# Reshaping a minibinder for a bacterial RNA-binding protein

The target is an RNA-binding protein from the Terrabacteria group, or possibly one domain of it.

Target sequence: MCLATVYIEDDGQREEVMQDVAWIKPESSGLQLINFLGESRLLQARIKSVDLVDGLIVLERMTADLPQNDIQLEEESDGRNDSYI

Starting binder sequence: SEKDEKVKELIEMIKSKIKFIKILLNLLKEGALPKDAKDDMMDFIEILIEILEEEAKENPEFKEEFEELKKELEELLEEVKKA

Everything said here about structures and binding comes from computational prediction rather than measurement.

## Design 1: K17R/E61K

The first variant modeled is K17R/E61K, and it appears to enhance binding to the target. In the binder's first helix, K17 hydrogen-bonds to the backbone of target V53. Arginine, with its broader array of donors, also reaches the backbone of target L52, while binder S16 gains a bond to the backbone of target C2. Binder loop position 61 makes no steady contact either way, so R17 is the likelier contributor, though it is not tested alone. This design becomes the template, the best design so far and the one that receives further changes.

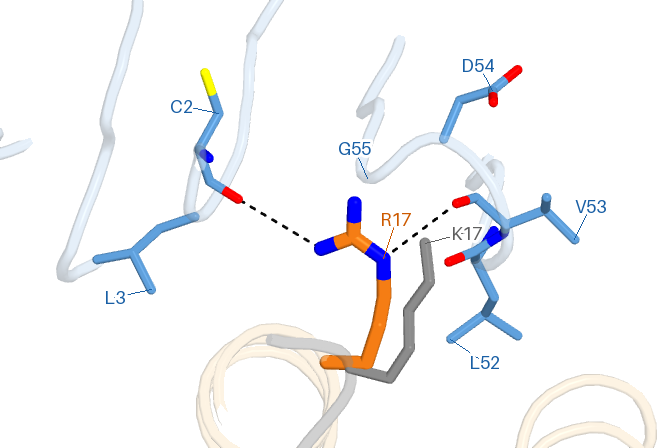
K17R near target L52 and V53, with the old side chain in gray, the new one in orange and target residues in blue. In every panel, a dashed line is a polar contact in that particular model; only those that persist from model to model count as bonds in the text.

## Design 2: I23Y/L27I

Binding under I23Y/L27I is predicted to be severely impaired. Binder I23 rests against target A22 and I24, whereas tyrosine shifts to A4, V21 and A22 and bonds to the V21 backbone. Binder L27 spans target I24, P26 and I47, but isoleucine keeps only I24. Binder F20 also loses target A4 and I57. The new shapes seem to unsettle the first helix, with neither change separately accountable. The template stays.

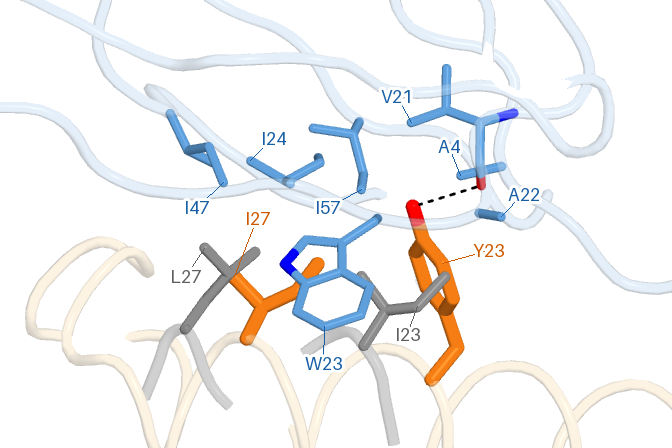
I23Y/L27I among target V21, A22, I24 and I47.

## Design 3: E9I/F20D/I21Y

The modeled grip of the E9I/F20D/I21Y variant loosens greatly. In the template, binder F20 lies against target A4, V50, L52, G55 and I57, while binder I21 only grazes target L52 and binder E9 has no lasting contact. The variant cannot be placed reliably, so its contacts are unknown. Burying a charged aspartate in that nonpolar patch is a plausible cost, but the other changes may contribute. None is kept.

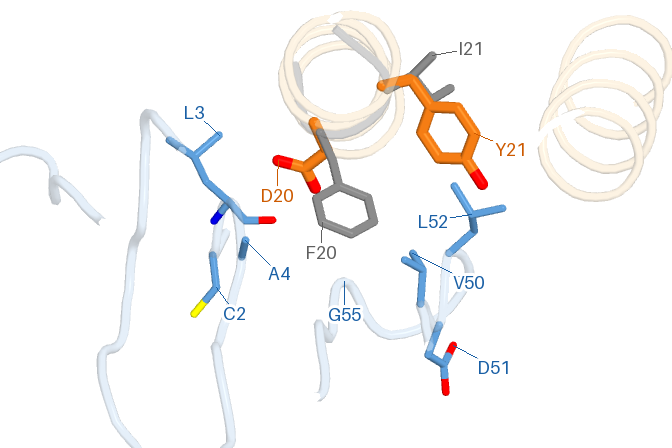
F20D/I21Y laid onto the template's pose, near target A4, V50, L52 and G55.

## Design 4: E30H

Here E30H is modeled alone, and it appears to strengthen binding. At the end of the binder's first helix, both glutamate and histidine touch target P26, but a flat, largely uncharged ring may suit the proline ring better. Binder I23 and N26 also gain contact with target W23, suggesting that this stretch of helix settles more snugly. E30H joins the template.

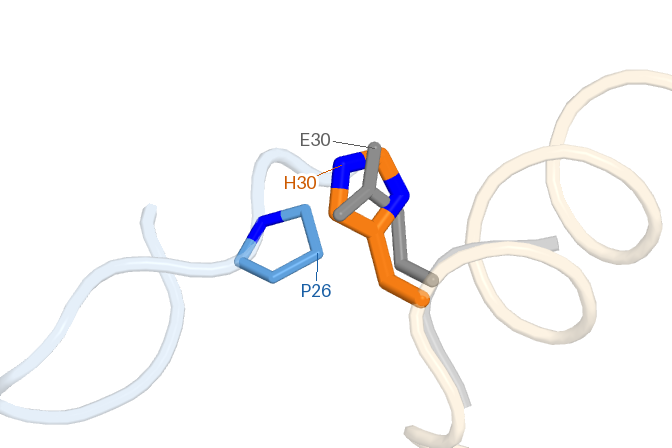
E30H beside target P26.

## Design 5: S16K/R17Y/F20Y

Under S16K/R17Y/F20Y, predicted binding is much weaker. Binder K16 engages target M1, replacing the serine's bond to target C2. Binder Y17 touches target M1 and V53 and keeps the V53 backbone bond, but loses the one to L52. Binder Y20 gives up target V50 while bonding to the backbone of D51 and L56. New hydrogen bonds need not repay the cost of stripping water from polar groups, although these contacts do not identify a culprit. The template is unchanged.

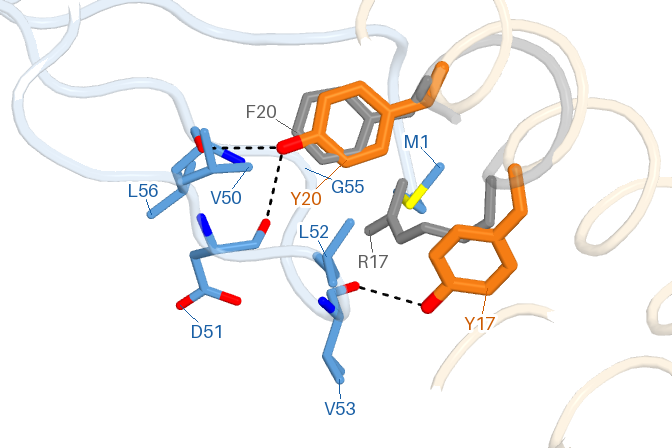
R17Y and F20Y near target M1, D51, L52, V53 and L56.

## Design 6: M13Y/A37V/D40Q

The predicted grip of the M13Y/A37V/D40Q variant tightens. Binder M13 and A37 have no steady partners on the target. Tyrosine at 13 now hydrogen-bonds to the backbone of target V53, and valine at 37, in the second helix, meets the nonpolar target V50. Binder Q40, like the aspartate it replaces, only skims the surface.

Elsewhere, binder P34 picks up target K48, while the bonds from binder S16 to target C2 and binder R17 to target L52 disappear. The wider footprint plausibly outweighs these losses, though no single change can claim the gain. All three enter the template.

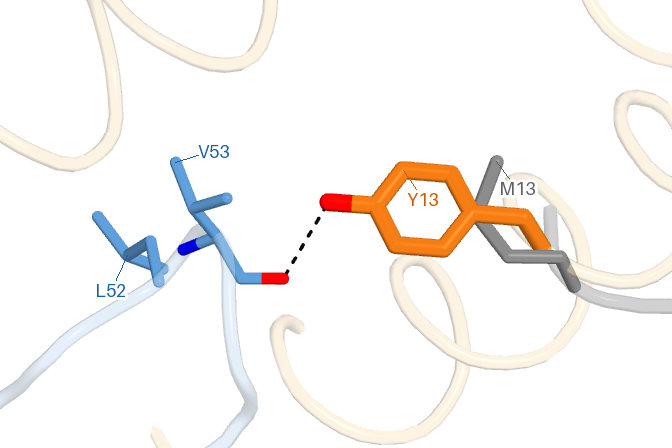
M13Y beside target L52 and V53.

## Design 7: Y13K/N26K

Modeled together, Y13K/N26K appears to weaken binding. Binder Y13 bonds to the target V53 backbone and binder N26 leans on target W23, but neither lysine finds a steady partner. Binder I23 loses target W23 as well. The bond from binder S16 to target C2 returns, apparently without compensating. Flexible, charged lysines may simply prefer water at these sites, and both are discarded.

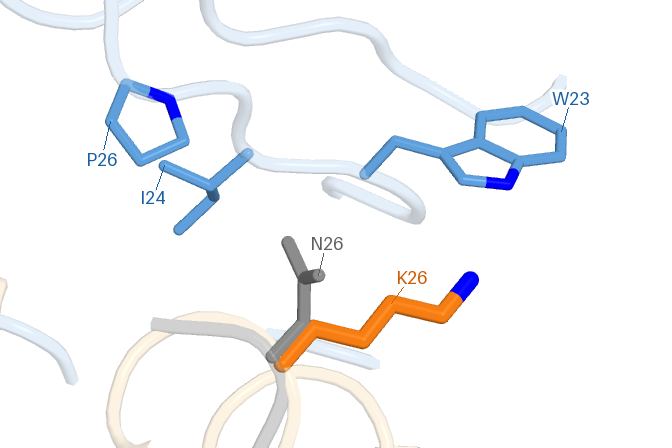
N26K near target W23, I24 and P26.

## Design 8: A32P

Binding under A32P is computed to be greatly impaired. In the loop after the binder's first helix, both alanine and proline only brush target P26 and I47. The losses occur farther away: binder I23 and N26 leave target W23, and binder L24 leaves target L52. Proline restricts the backbone and lacks an amide hydrogen, so it may distort the helix exit and shift the binding face. The template retains A32.

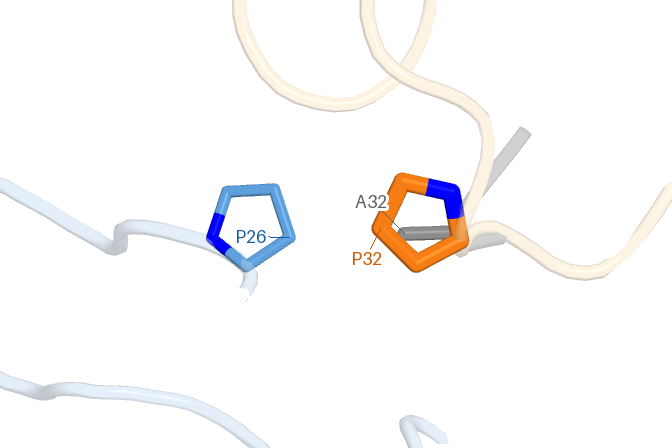
A32P near target P26.

## Design 9: I21V

The modeled grip of the I21V variant neither tightens nor loosens appreciably. Either side chain at binder position 21 makes only glancing contact with target L52, so trimming a carbon probably removes little from the interface. The template keeps I21.

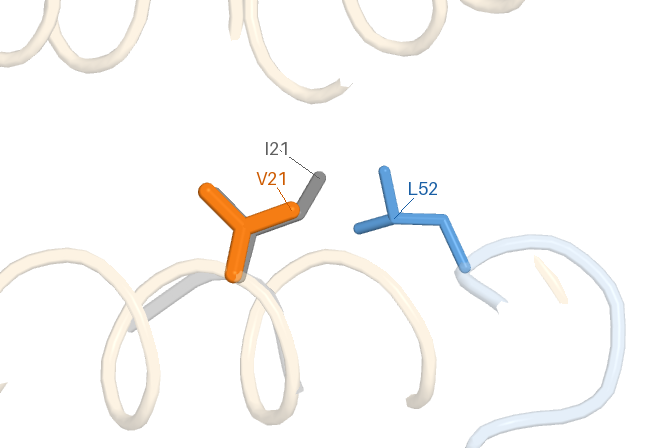
I21V beside target L52.

## Design 10: E9G/L73F

In this case E9G/L73F is modeled, and it appears to leave binding about the same. These positions, in the binder's first and third helices, have no steady target contact before or after. Binder R17 trades its backbone bond to target V53 for one to L52, perhaps an even exchange. Neither change is carried forward.

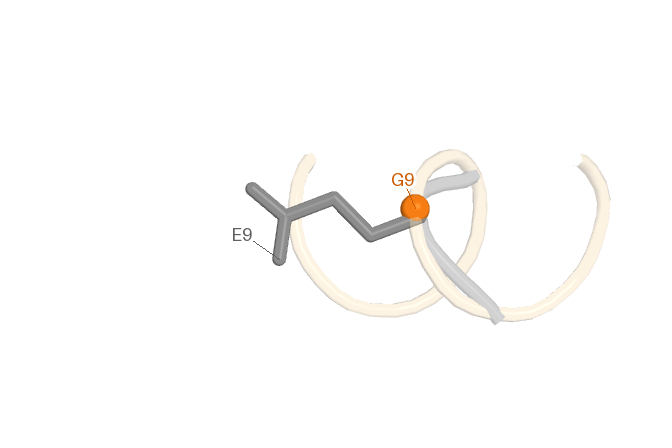
E9G, with no target residue close enough to draw.

## Design 11: F20T/I51A/E54I

Predicted binding under F20T/I51A/E54I is roughly preserved. Binder F20 covers target A4, L52, G55 and I57, whereas threonine scarcely reaches the first three. Binder L24 moves from target L52 to I57, perhaps partly replacing the ring. Binder R17 loses its bond to target V53, and binder P34 loses target K48. Positions 51 and 54, in the binder's second helix, stay off the interface. The contacts do not fully explain why these losses cost so little. The template stands.

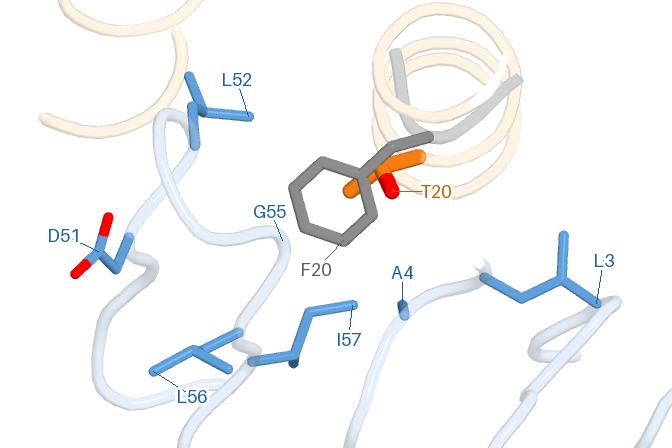
F20T facing target A4, L52, G55 and I57.

## Design 12: L24F

The grip of the L24F variant is predicted to loosen sharply. Binder L24 fits against target V50 and L52. Phenylalanine keeps both and adds target I57, but neighboring binder L27 loses target I47. The larger, stiffer ring probably overfills the site and props the helix away, so touching more of the target need not mean fitting it better. Leucine remains in the template.

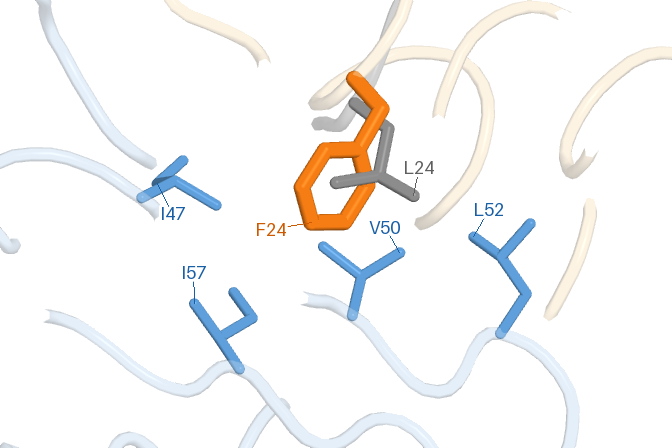
L24F among target I47, V50, L52 and I57.

## Design 13: E12S/F20T

The model of E12S/F20T suggests that binding is essentially unaffected. Binder S12 just grazes target M1, where glutamate has no steady contact. Threonine at 20 again gives up the ring's packing, binder L24 again swaps target L52 for I57, and binder R17 and P34 lose target V53 and K48, respectively. Seeing this with different accompanying changes suggests that position 20 does not require an aromatic ring. The template is retained.

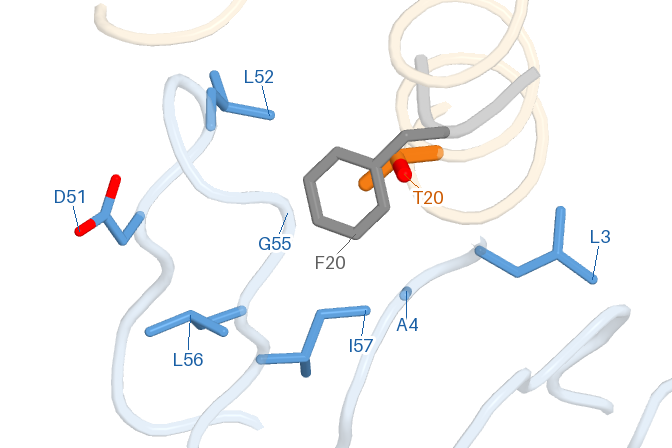
F20T near target L3, A4, L52 and I57.

## Design 14: K22L/I23D/L24F

With K22L/I23D/L24F, computed binding is far weaker. Binder I23 lies across target A22, W23 and I24, while aspartate only brushes C2 and A22. Binder F24 contacts target V50 and I57 but not L52. Target W23 also loses binder N26 and its faint contact with binder position 22. A charge seems ill suited to this nonpolar strand, but L24F alone already causes a large predicted loss, so the aspartate's share is uncertain. All three are dropped.

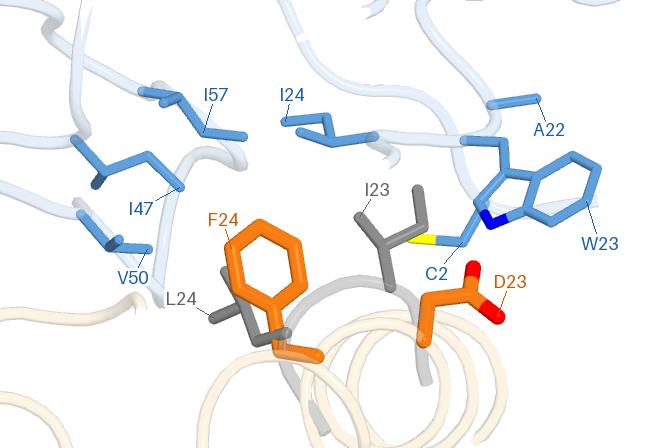
I23D and L24F near target A22, W23, I24, V50 and I57.

## Design 15: E79Q

The predicted grip of the E79Q variant stays about level. Neither glutamate nor glutamine at this site in the binder's third helix steadily contacts the target, which probably explains why removing the charge matters little. The change is not adopted.

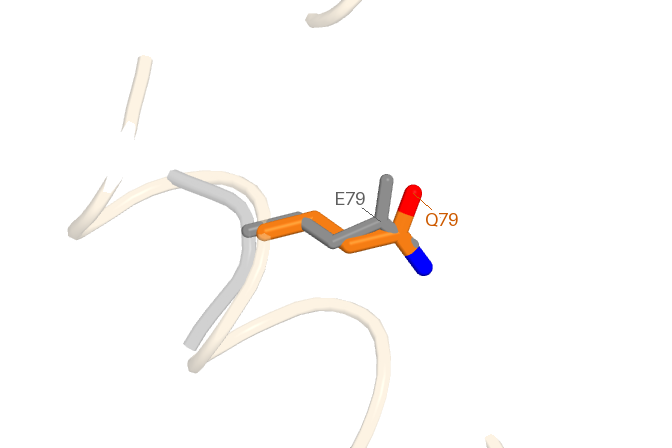
E79Q, with no target residue near enough to show.

## Design 16: L69D

When L69D is modeled, binding appears largely unchanged. Neither side chain at this position in the binder's third helix engages the target. Replacing leucine with a charge can destabilize a fold, however, and a neutral binding prediction does not rule that out. The template keeps L69.

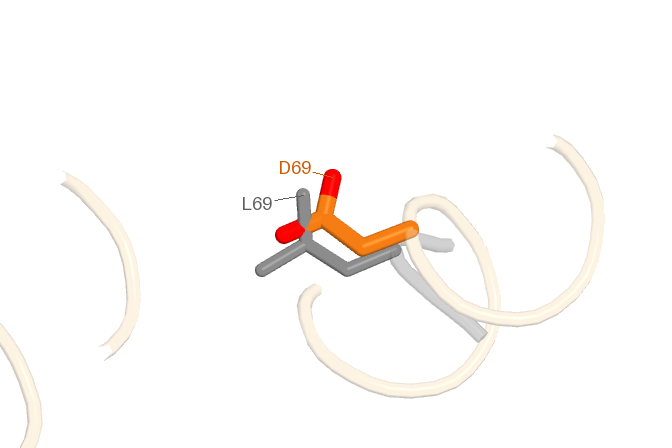
L69D, with no target residue in drawing range.

## What the target wants from a binder

The best design overall is design 6, which carries M13Y/K17R/E30H/A37V/D40Q/E61K. It is predicted to bind far better than the starting binder, and its interface is modeled with confidence.

Final binder sequence: SEKDEKVKELIEYIKSRIKFIKILLNLLKHGALPKDVKDQMMDFIEILIEILEEEAKENPKFKEEFEELKKELEELLEEVKKA

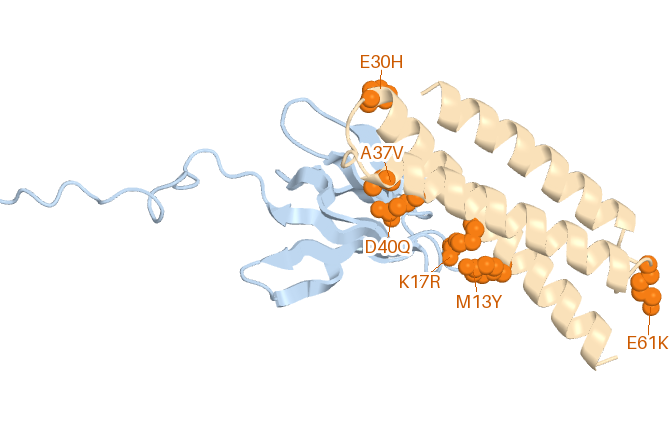
The final complex, with the target in pale blue, the binder in pale orange and side chains that differ from the start as orange spheres.

The predictions favor a closely fitted nonpolar face on the binder's first helix: I23 on target A22, W23 and I24, L24 on target V50 and L52, and L27 on target I24, P26 and I47. Binder F20 covers the patch around target A4 and I57, although threonine appears tolerable there. Binder L33 and P34 extend this surface over target I47, and binder V37, M41 and F44 continue it along target V50, L52 and V53.

Around that center, the favored designs offer long hydrogen-bond donors to the target backbone, with binder Y13 reaching target V53 and binder R17 reaching target C2, L3 and V53. At the helix's other end, they place binder N26 against target W23 and the ring of binder H30 against target P26.

The predictions argue most directly against phenylalanine at binder position 24 and proline at 32. They also disfavor combinations containing aspartate or tyrosine at 20 or 23, or lysines at 13 and 26, though those changes are never isolated. Changes to the binder's third helix, away from the target, bring no predicted gain.